The target is a WYL domain-containing protein from Acinetobacter.

Target sequence: MNLRIGLVRKKKEIVLSVQHQAAEHFEQRQLFSEQKIMKKNDDGSLIISSRIAHQDQIKSLIRFWIPHVKVISPIELQQSVESDLKSYLEI

Starting nanobody binder, numbered sequentially along the chain: QVQLQESGGGLVQAGGSLRLSCAASGRTDDLVAIGWFRQAPGKEREFVTAIVPVVGSTNYADSVKGRFTISRDNAKNTAYLQMNSLKPEDTAVYYCAGLPLDNVGSRQRFGYWGQGTQVTVSS

Here is the predicted structure of the unmutated complex.
């Protein structure tokens, strides 16, 4: 008897801040998987959501948009990006 | 500016439950996230949970997953922390915190803090 339960990779929701300098790019095309624009703030920045199963792809795209895209949630993802940057700068 | 006020702390037996409330007032539209941190005696303040109101997305520290639930009543500008299956190691001062848009990515992300409410879980 071989029971395979709970091995399905679950998509996770992330929430990002997109500063006004990059906002038009996100308004004109879907850059993150299952991207939704949830709010446009008065300063022209966006709050967007994305759902993704592969965390390594999300970090690569966040790094491409530095410093204009940052993680609102989950906090661990933002901390992970910051840790990579500190390592890169040897600090 | 935003003011945050916690309530609902107290003394409870292990295995019990408490519900904390955080009433937000002022320019609450500036907050992109509302959350809870806690600080036990002799320890650094640690993240517990947060909610992003415009999305409804929640995030929990591993130590509280399955036991704690964050929610928000947008009409009352109030966030709630339902704490179930409490353990002595949950004993701490609990702080409500608000993340303003300008602080996303800052080392000091949460720029608004309540005064704290004590939660004590006895054996």
């Amino acid at each position: 008897m071989n029971l395979r339960i709970g091995l399905v990779r679950k998509k996770k929701e992330i929430v990002l801040s997109v500063q006004h300098q990059a906002a038009e790019h996100f308004e004109q095309r879907q850059l993150f998987s299952e991207q939704k624009i949830m709010k446009k703030n008065d300063d022209g920045s966006l709050i967007i959501s994305s759902r993704i199963a592969h965390q390594d792809q999300i970090k690569s795209l966040i790094r491409f948009w530095i410093p204009h895209v940052k993680v609102i949630s989950p906090i661990e993802l933002q901390q992970s990006v910051e840790s990579d940057l500190k390592s890169y700068l040897e600090i | 500016q935003v003011q945050l006020q916690e309530s609902g702390g107290g003394l409870v037996q292990a295995g019990g439950s408490l519900r904390l409330s955080c009433a937000a007032s002022g320019r609450t539209d500036d907050l992109v996230a509302i959350g809870w941190f806690r600080q036990a005696p002799g320890k650094e303040r640690e993240f517990v949970t947060a909610i992003v109101p415009v999305v409804g997305s929640t995030n929990y520290a591993d130590s509280v997953k399955g036991r704690f639930t964050i929610s928000r009543d947008n009409a009352k500008n109030t966030a709630y922390l339902q704490m179930n299956s409490l353990k002595p190691e949950d004993t701490a001062v609990y702080y409500c915190a608000g993340l303003p848009l300008d602080n996303v990515g800052s080392r000091q992300r949460f720029g608004y803090w309540g005064q704290g409410t004590q939660v004590t879980v006895s054996s």

All structures and outcomes here were predicted by computer, and none was measured in an experiment.

## Candidate 1: V52Y and R109L

Binder V52, in CDR2, lay against target V15 and I72. Binder R109, in CDR3, hydrogen-bonded to the backbone of target V71 and I72 and touched I75. Mutating both gave a far poorer predicted binder than the starting design, which remained the running best. The candidate could not be placed reliably on the target. Tyrosine may have been too bulky, and leucine cannot make arginine's side-chain hydrogen bonds, but either mutation could have been responsible.

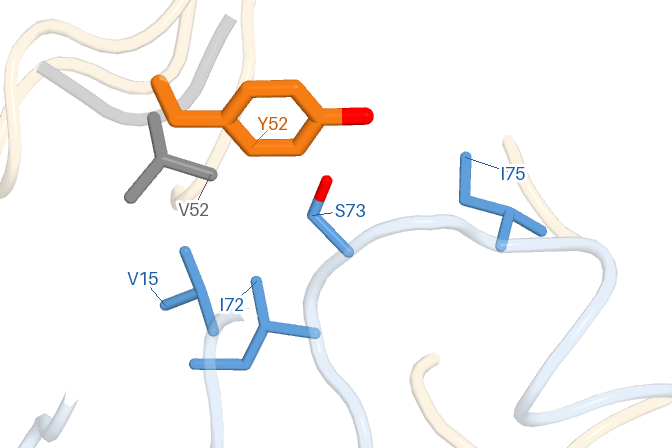
V52Y near target V15, I72, S73 and I75, with the old side chain in gray, the new one in orange and target residues in blue. Each close-up shows one of several predicted models, with close polar atoms joined by dashes; the text counts only contacts that most of the models share.

## Candidate 2: D29F and S57N

In the binder's CDR1, D29 only grazed target K39, while S57 in CDR2 hydrogen-bonded to target E13. The double mutant was a much poorer predicted binder, and no dependable complex emerged. Phenylalanine put a large nonpolar ring where an acid had been, and asparagine lengthened a short polar side chain. Their effects could not be separated.

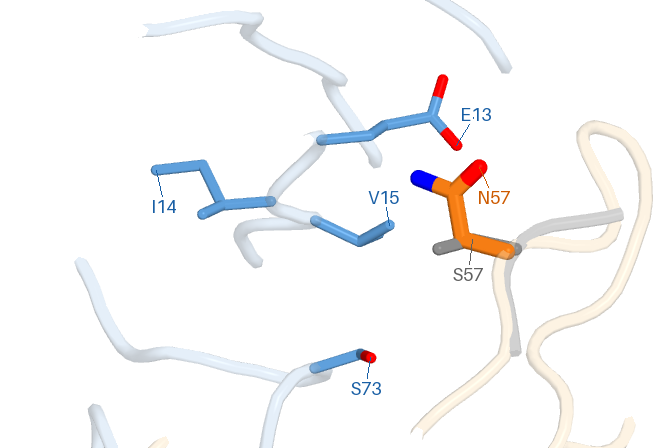
S57N, overlaid on the earlier design's pose, near target E13, V15 and S73.

## Candidate 3: N59M and R109Y

Binder N59, in CDR2, touched target P74 and hydrogen-bonded to E76 and the backbone of I75, at the start of a target helix. Binder R109 held the backbone of the preceding strand. Replacing them produced a far poorer predicted binder with no well-defined binding mode. Methionine cannot reproduce an amide's hydrogen bonds, and tyrosine is a poor mimic of arginine, so lost polar anchoring at either position was a plausible cause.

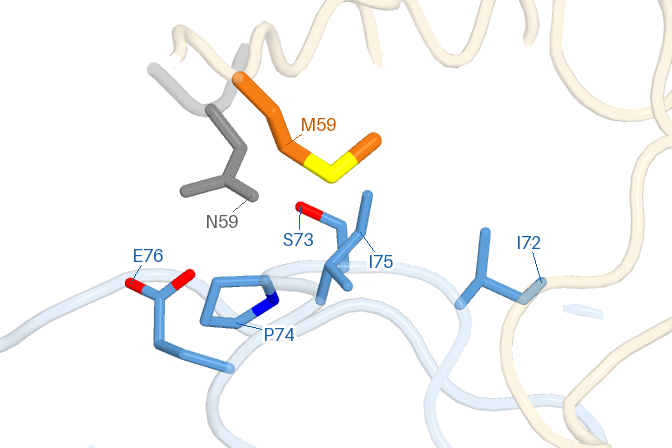
N59M beside target S73, P74, I75 and E76.

## Candidate 4: S57A

This mutation removed the hydroxyl through which binder S57 hydrogen-bonded to target E13. The candidate was about as good a predicted binder as the running best and was not adopted. A57 still rested against E13. The hydrogen bond apparently contributed little, as often happens when water can satisfy the same polar groups.

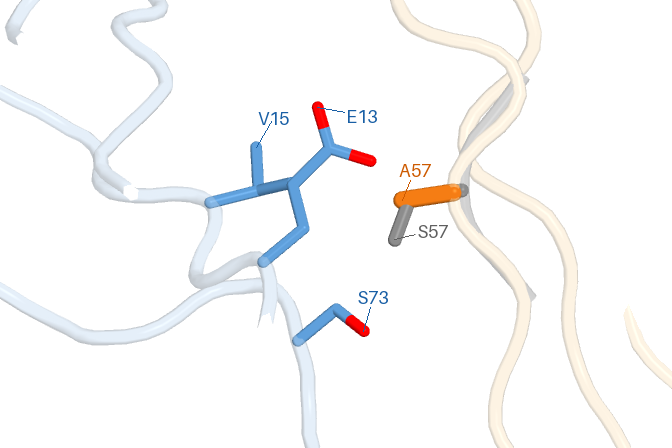
S57A with target E13, V15 and S73.

## Candidate 5: V55I

Binder V55, in CDR2, contacted V15 and M38 on the target's strands, and isoleucine extended it by one carbon. The result was a much poorer predicted binder, whose position on the target was uncertain. Both side chains are nonpolar and branched at the beta carbon, so a shortage of room seemed the likeliest explanation.

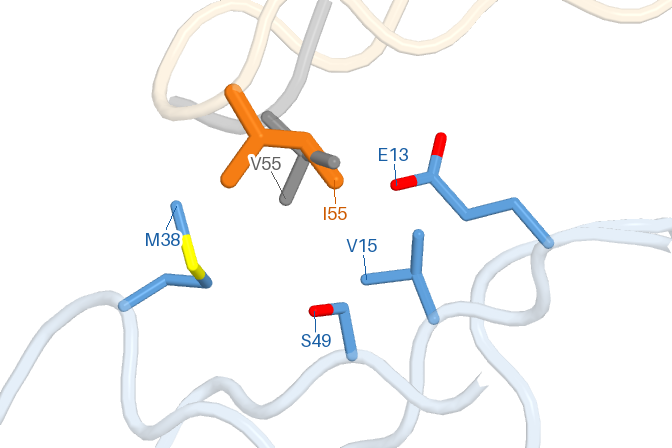
V55I among target E13, V15, M38 and S49.

## Candidate 6: L101F

In CDR3, binder L101 leaned on target N41. With phenylalanine there, the nanobody was a poorer predicted binder than the running best. No trustworthy arrangement of the complex was found, so the ring's contacts were unknown. The larger, more rigid side chain may have been hard to seat in this otherwise unchanged interface.

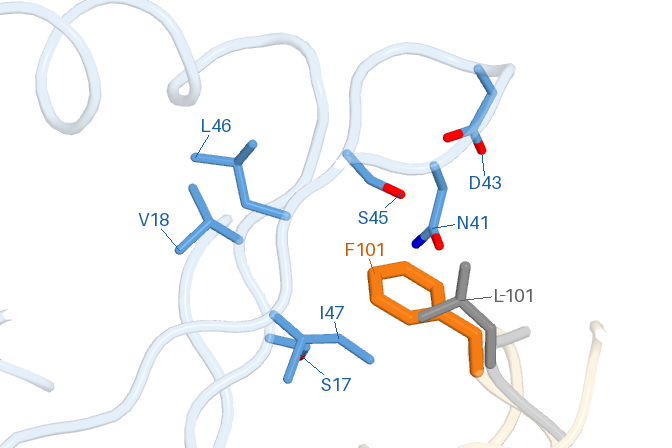
L101F near target S17, N41, S45 and I47.

## Candidate 7: V52N

Here an amide replaced binder V52, which sat against target V15 and I72. This made a far poorer predicted binder that lacked a convincing docked position. A polar group pressed against nonpolar side chains loses its water without gaining hydrogen-bond partners. Together with candidate 1, the result suggested that a small nonpolar residue suited this spot.

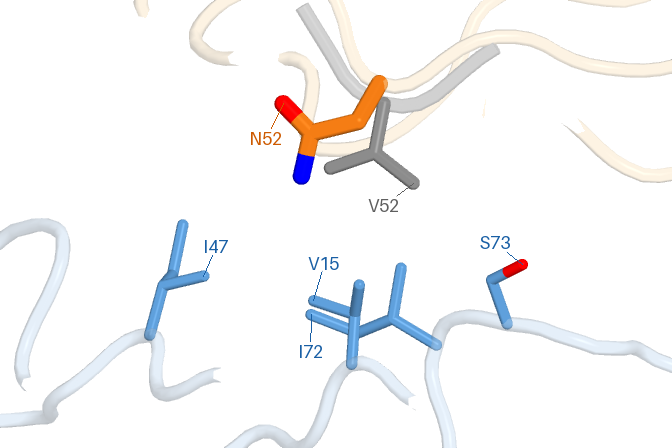
V52N, overlaid on the earlier design's pose, near target V15, I47 and I72.

## Candidate 8: V55T

Threonine exchanged one methyl of binder V55, the neighbor of target V15 and M38, for a hydroxyl. As a predicted binder, the candidate was essentially level with the starting design, which stayed the running best. T55 kept both contacts. Threonine has nearly valine's shape, so the contrast with isoleucine suggested that size mattered more here than strict hydrophobicity.

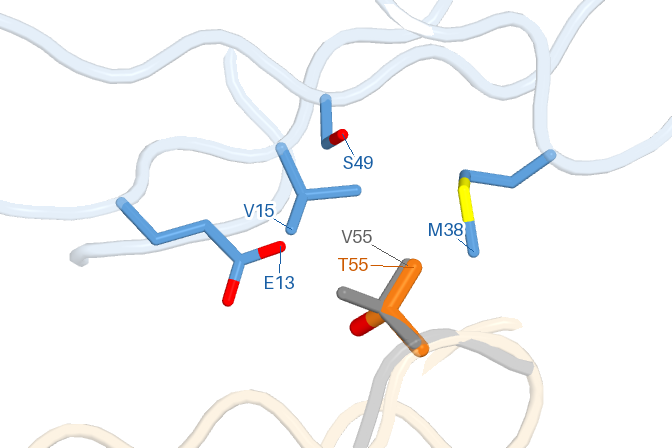
V55T among target E13, V15, M38 and S49.

## Candidate 9: A33M and L101F

Binder A33, in CDR1, scarcely reached target I72, and binder L101 touched target N41. Enlarging both yielded a better predicted binder, which became the running best.

M33 extended across target I72, S73 and I75, while F101 settled against target S17, S45 and I47. Binder D29 gained a backbone hydrogen bond to target K39. Binder N59 gained a hydrogen bond to target S73 and traded its contact with P74 for one with I75. Meanwhile, binder V52 lost touch with target V15, and binder D102 no longer sat near the like-charged target D43.

Because L101F alone had been unfavorable, adding A33M was what reversed the outcome. Methionine may have filled spare space and seated the binder in a way that accommodated the ring. A33M was not tried alone, so whether F101 added anything remained open.

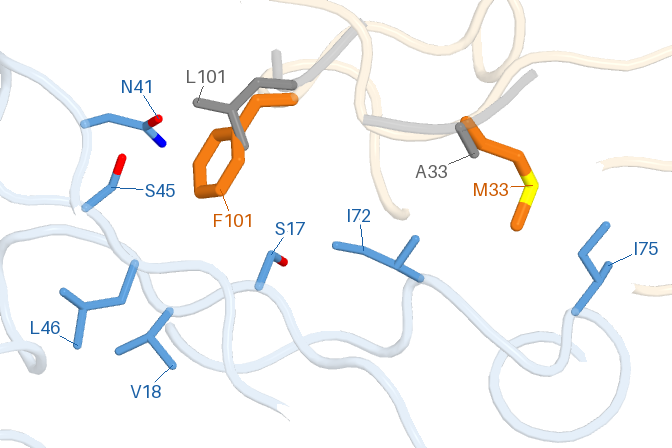
L101F and A33M with target S17, N41, S45, I72 and I75.

## Candidate 10: V55G and V104G

Binder V55 met target V15 and M38. Binder V104, in CDR3, lay against target K70 and I72 and made a backbone hydrogen bond to K70. Turning both into glycine left a far poorer predicted binder than the new running best, with no reliable placement. Glycine removes packing surface and makes loops more flexible, and either effect could have mattered at either site.

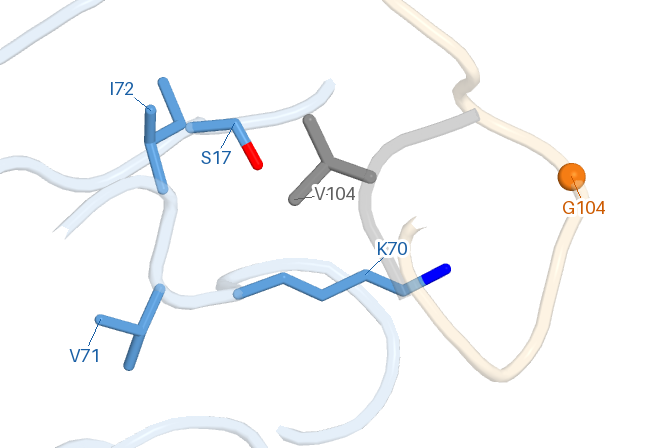
V104G, overlaid on the earlier design's pose, near target S17, K70 and I72.

## Candidate 11: V104L

This time binder V104 alone was changed, placing a longer nonpolar side chain by target K70 and I72. The candidate proved a much poorer predicted binder. L104 still touched I72 but lost both the packing and the backbone hydrogen bond with K70. Elsewhere, binder V32, V52 and F101 lost their contacts with target I47, I72 and S17, respectively. Leucine probably fitted badly enough to shift the binder, showing how a local change can loosen several loops.

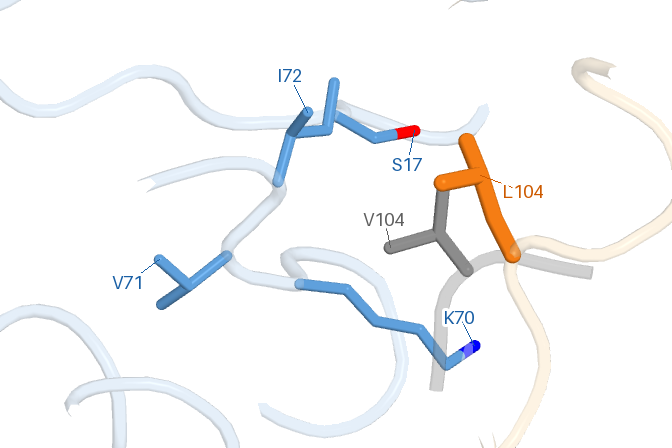
V104L beside target S17, K70, V71 and I72.

## Candidate 12: N59G

In the running best, binder N59 hydrogen-bonded to target S73 and the backbone of I75, and also rested against I75. Without that side chain, the nanobody was a far poorer predicted binder, and its bound arrangement was unresolved. This single mutation pointed to the amide as an anchor, although glycine's flexibility could also have contributed.

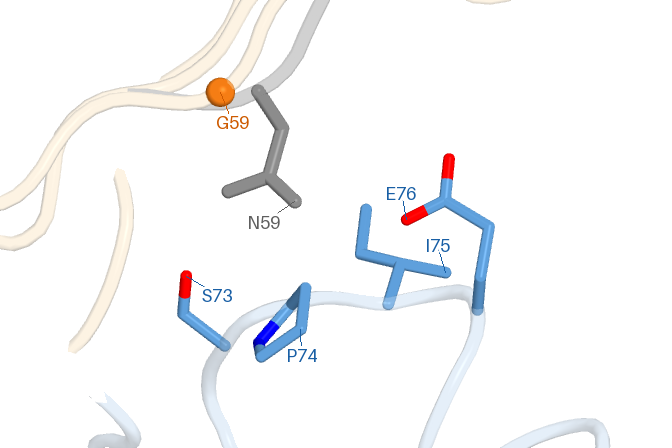
N59G beside target S73, P74, I75 and E76.

## Candidate 13: V55T and S57A

Two earlier CDR2 mutations were combined, at binder V55, which contacted target V15 and M38, and binder S57, which hydrogen-bonded to target E13. Together they made a better predicted binder, and both were carried into the running best.

T55 preserved valine's contacts, while A57 only brushed target E13, V15 and S73. These contacts did not explain the gain. Each mutation had been neutral in the starting design, so the benefit may have depended on their pairing or on the presence of binder M33 and F101.

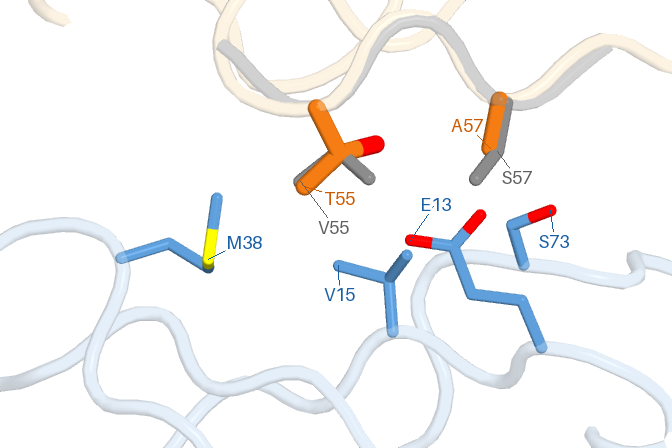
V55T and S57A with target E13, V15, M38 and S73.

## Candidate 14: G111A

Binder G111, in CDR3, had no persistent contact with the target. Adding a methyl group gave a better predicted binder, and this candidate took over as the running best. A111 made no lasting contact either, so any explanation had to be indirect. Alanine allows fewer backbone conformations than glycine and may have steadied the loop carrying binder F101 and V104.

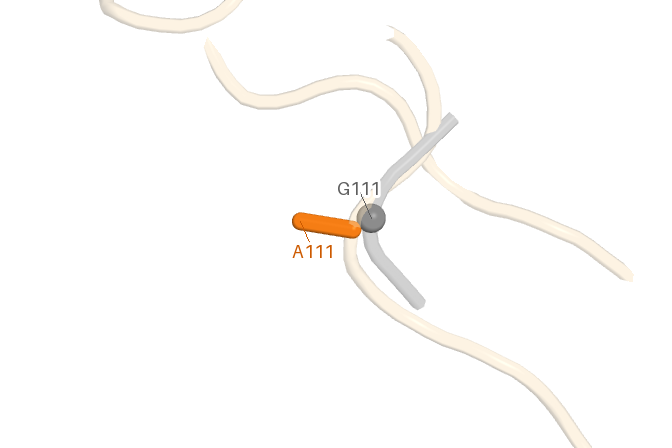
G111A, with no target residue near enough to be drawn.

## Candidate 15: V32K and T55I

Binder V32, in CDR1, nestled against target I47 and I72, and binder T55 against target V15 and M38. The double mutant was a far poorer predicted binder than the running best and could not be docked with confidence. Lysine would bring a charge to a nonpolar patch. However, isoleucine at position 55 had already been damaging alone, so the loss could not be assigned to V32K.

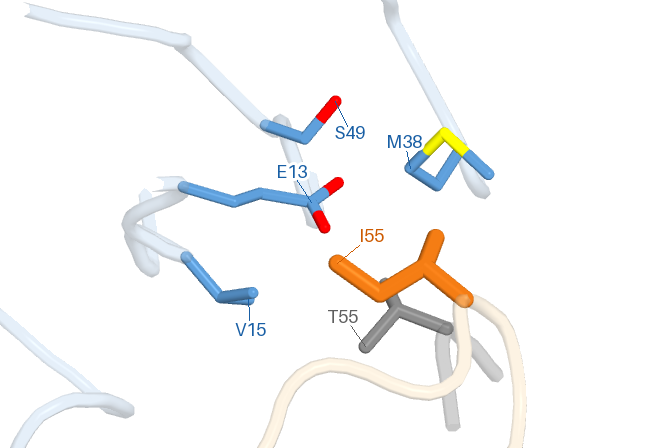
T55I among target E13, V15, M38 and S49.

## Candidate 16: N59S and R109Q

Binder N59 hydrogen-bonded to target S73 and the I75 backbone, whereas binder R109 by now only skimmed target I75 and Q78. Shortening both resulted in a much poorer predicted binder. S59 made only glancing contact with target S73, P74 and I75, and Q109 had no stable partner on the target. Serine was probably too short to keep the hydrogen bonds, in line with N59G, although R109Q may have shared in the loss.

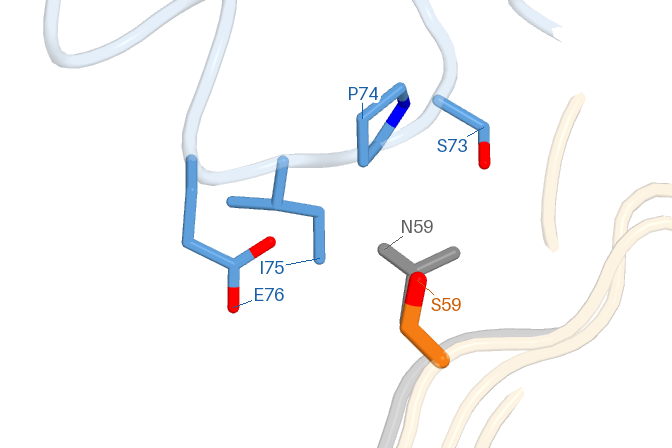
N59S beside target S73, P74, I75 and E76.

## Candidate 17: Q108D

This mutation put a negative charge at binder Q108, a CDR3 residue with no consistent target contact. The candidate was neither a better nor a poorer predicted binder to any clear degree, and the running best kept glutamine. D108 also stayed out of steady contact, which probably explained the tolerance.

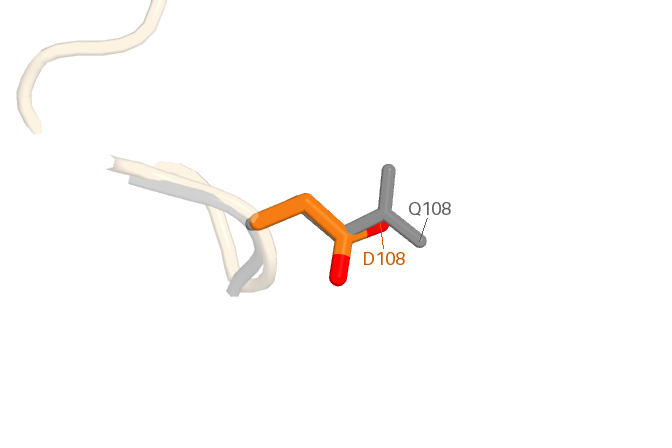
Q108D, with no target residue near enough to be drawn.

## Candidate 18: T55P and N59D

Proline replaced binder T55 beside target V15 and M38, and aspartate replaced binder N59, the hydrogen-bond partner of target S73 and I75. A far poorer predicted binder resulted.

P55 retained threonine's contacts. D59 touched target P74 and I75 and kept the bond to the I75 backbone, but not the one to S73. Binder V54 also lost contact with target I47, and binder V104 lost its backbone hydrogen bond to target K70. Aspartate lacks asparagine's side-chain hydrogen-bond donor, and proline constrains the backbone, so either could have disturbed the fit.

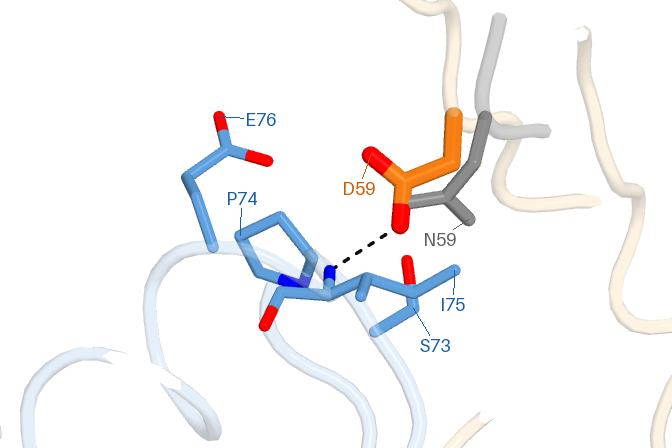
N59D beside target S73, P74, I75 and E76.

## Candidate 19: D29N and T58S

Binder D29 made a backbone hydrogen bond to target K39, while binder T58, in CDR2, had no regular target contact. These conservative mutations gave a poorer predicted binder, and neither was kept. N29 retained the hydrogen bond and S58 remained unengaged, so the contacts offered no explanation. Losing a negative charge near K39, or threonine's preference for an extended backbone, may have mattered.

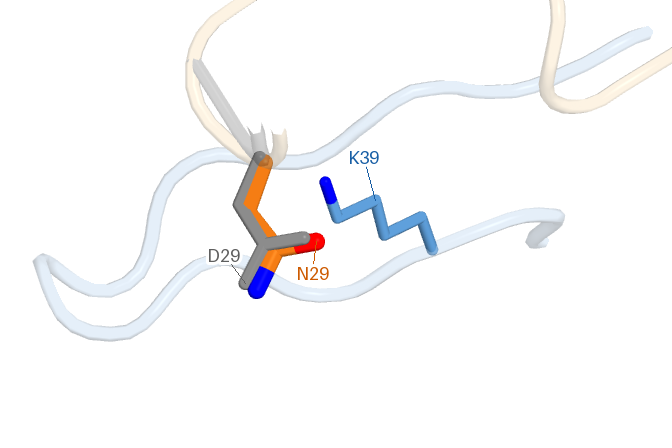
D29N next to target K39.

## The overall best and what the predictions favored

Candidate 14 was the best design overall, carrying A33M, V55T, S57A, L101F and G111A. It was a far better predicted binder than the starting design, and its interface was modelled with confidence.

Final sequence: QVQLQESGGGLVQAGGSLRLSCAASGRTDDLVMIGWFRQAPGKEREFVTAIVPVTGATNYADSVKGRFTISRDNAKNTAYLQMNSLKPEDTAVYYCAGLPFDNVGSRQRFAYWGQGTQVTVSS

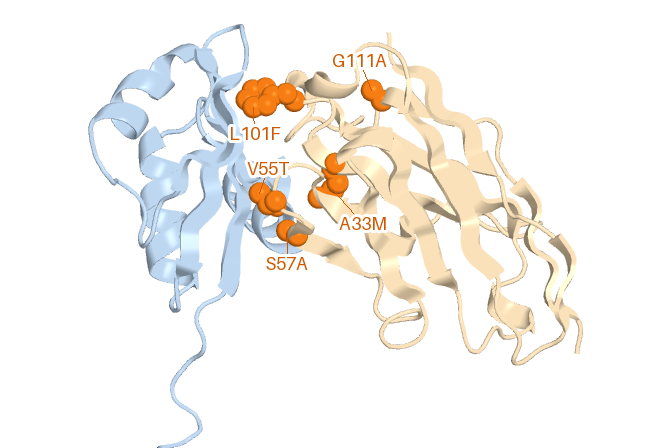
The whole final complex, with the target in pale blue, the binder in pale orange and side chains that differ from the start as orange spheres.

The predictions favored close, largely nonpolar packing over the target's strands and the start of the adjoining helix. Binder V32, M33 and V104 gathered around target I72, while M33 and framework F47 met target I75. Binder V54 covered target M38, K39 and I47. A long, flexible nonpolar side chain at binder position 33 paired well with an aromatic ring at 101, although the ring was disfavored without it.

Among polar contacts, the predictions most clearly favored asparagine at binder position 59, bonded to target S73 and the I75 backbone. Every candidate that replaced it fared far worse, though only glycine was tried alone. Backbone hydrogen bonds from binder D29 and V104 to target K39 and K70 completed the interface.

Elsewhere in the binder, small side chains were preferred: valine at 52 and 104, threonine or valine at 55, alanine at 57 alongside T55, and alanine at the noncontacting position 111. The predictions argued against lengthening residues 55 or 104, placing an amide at 52, or stripping anchoring residues down to glycine.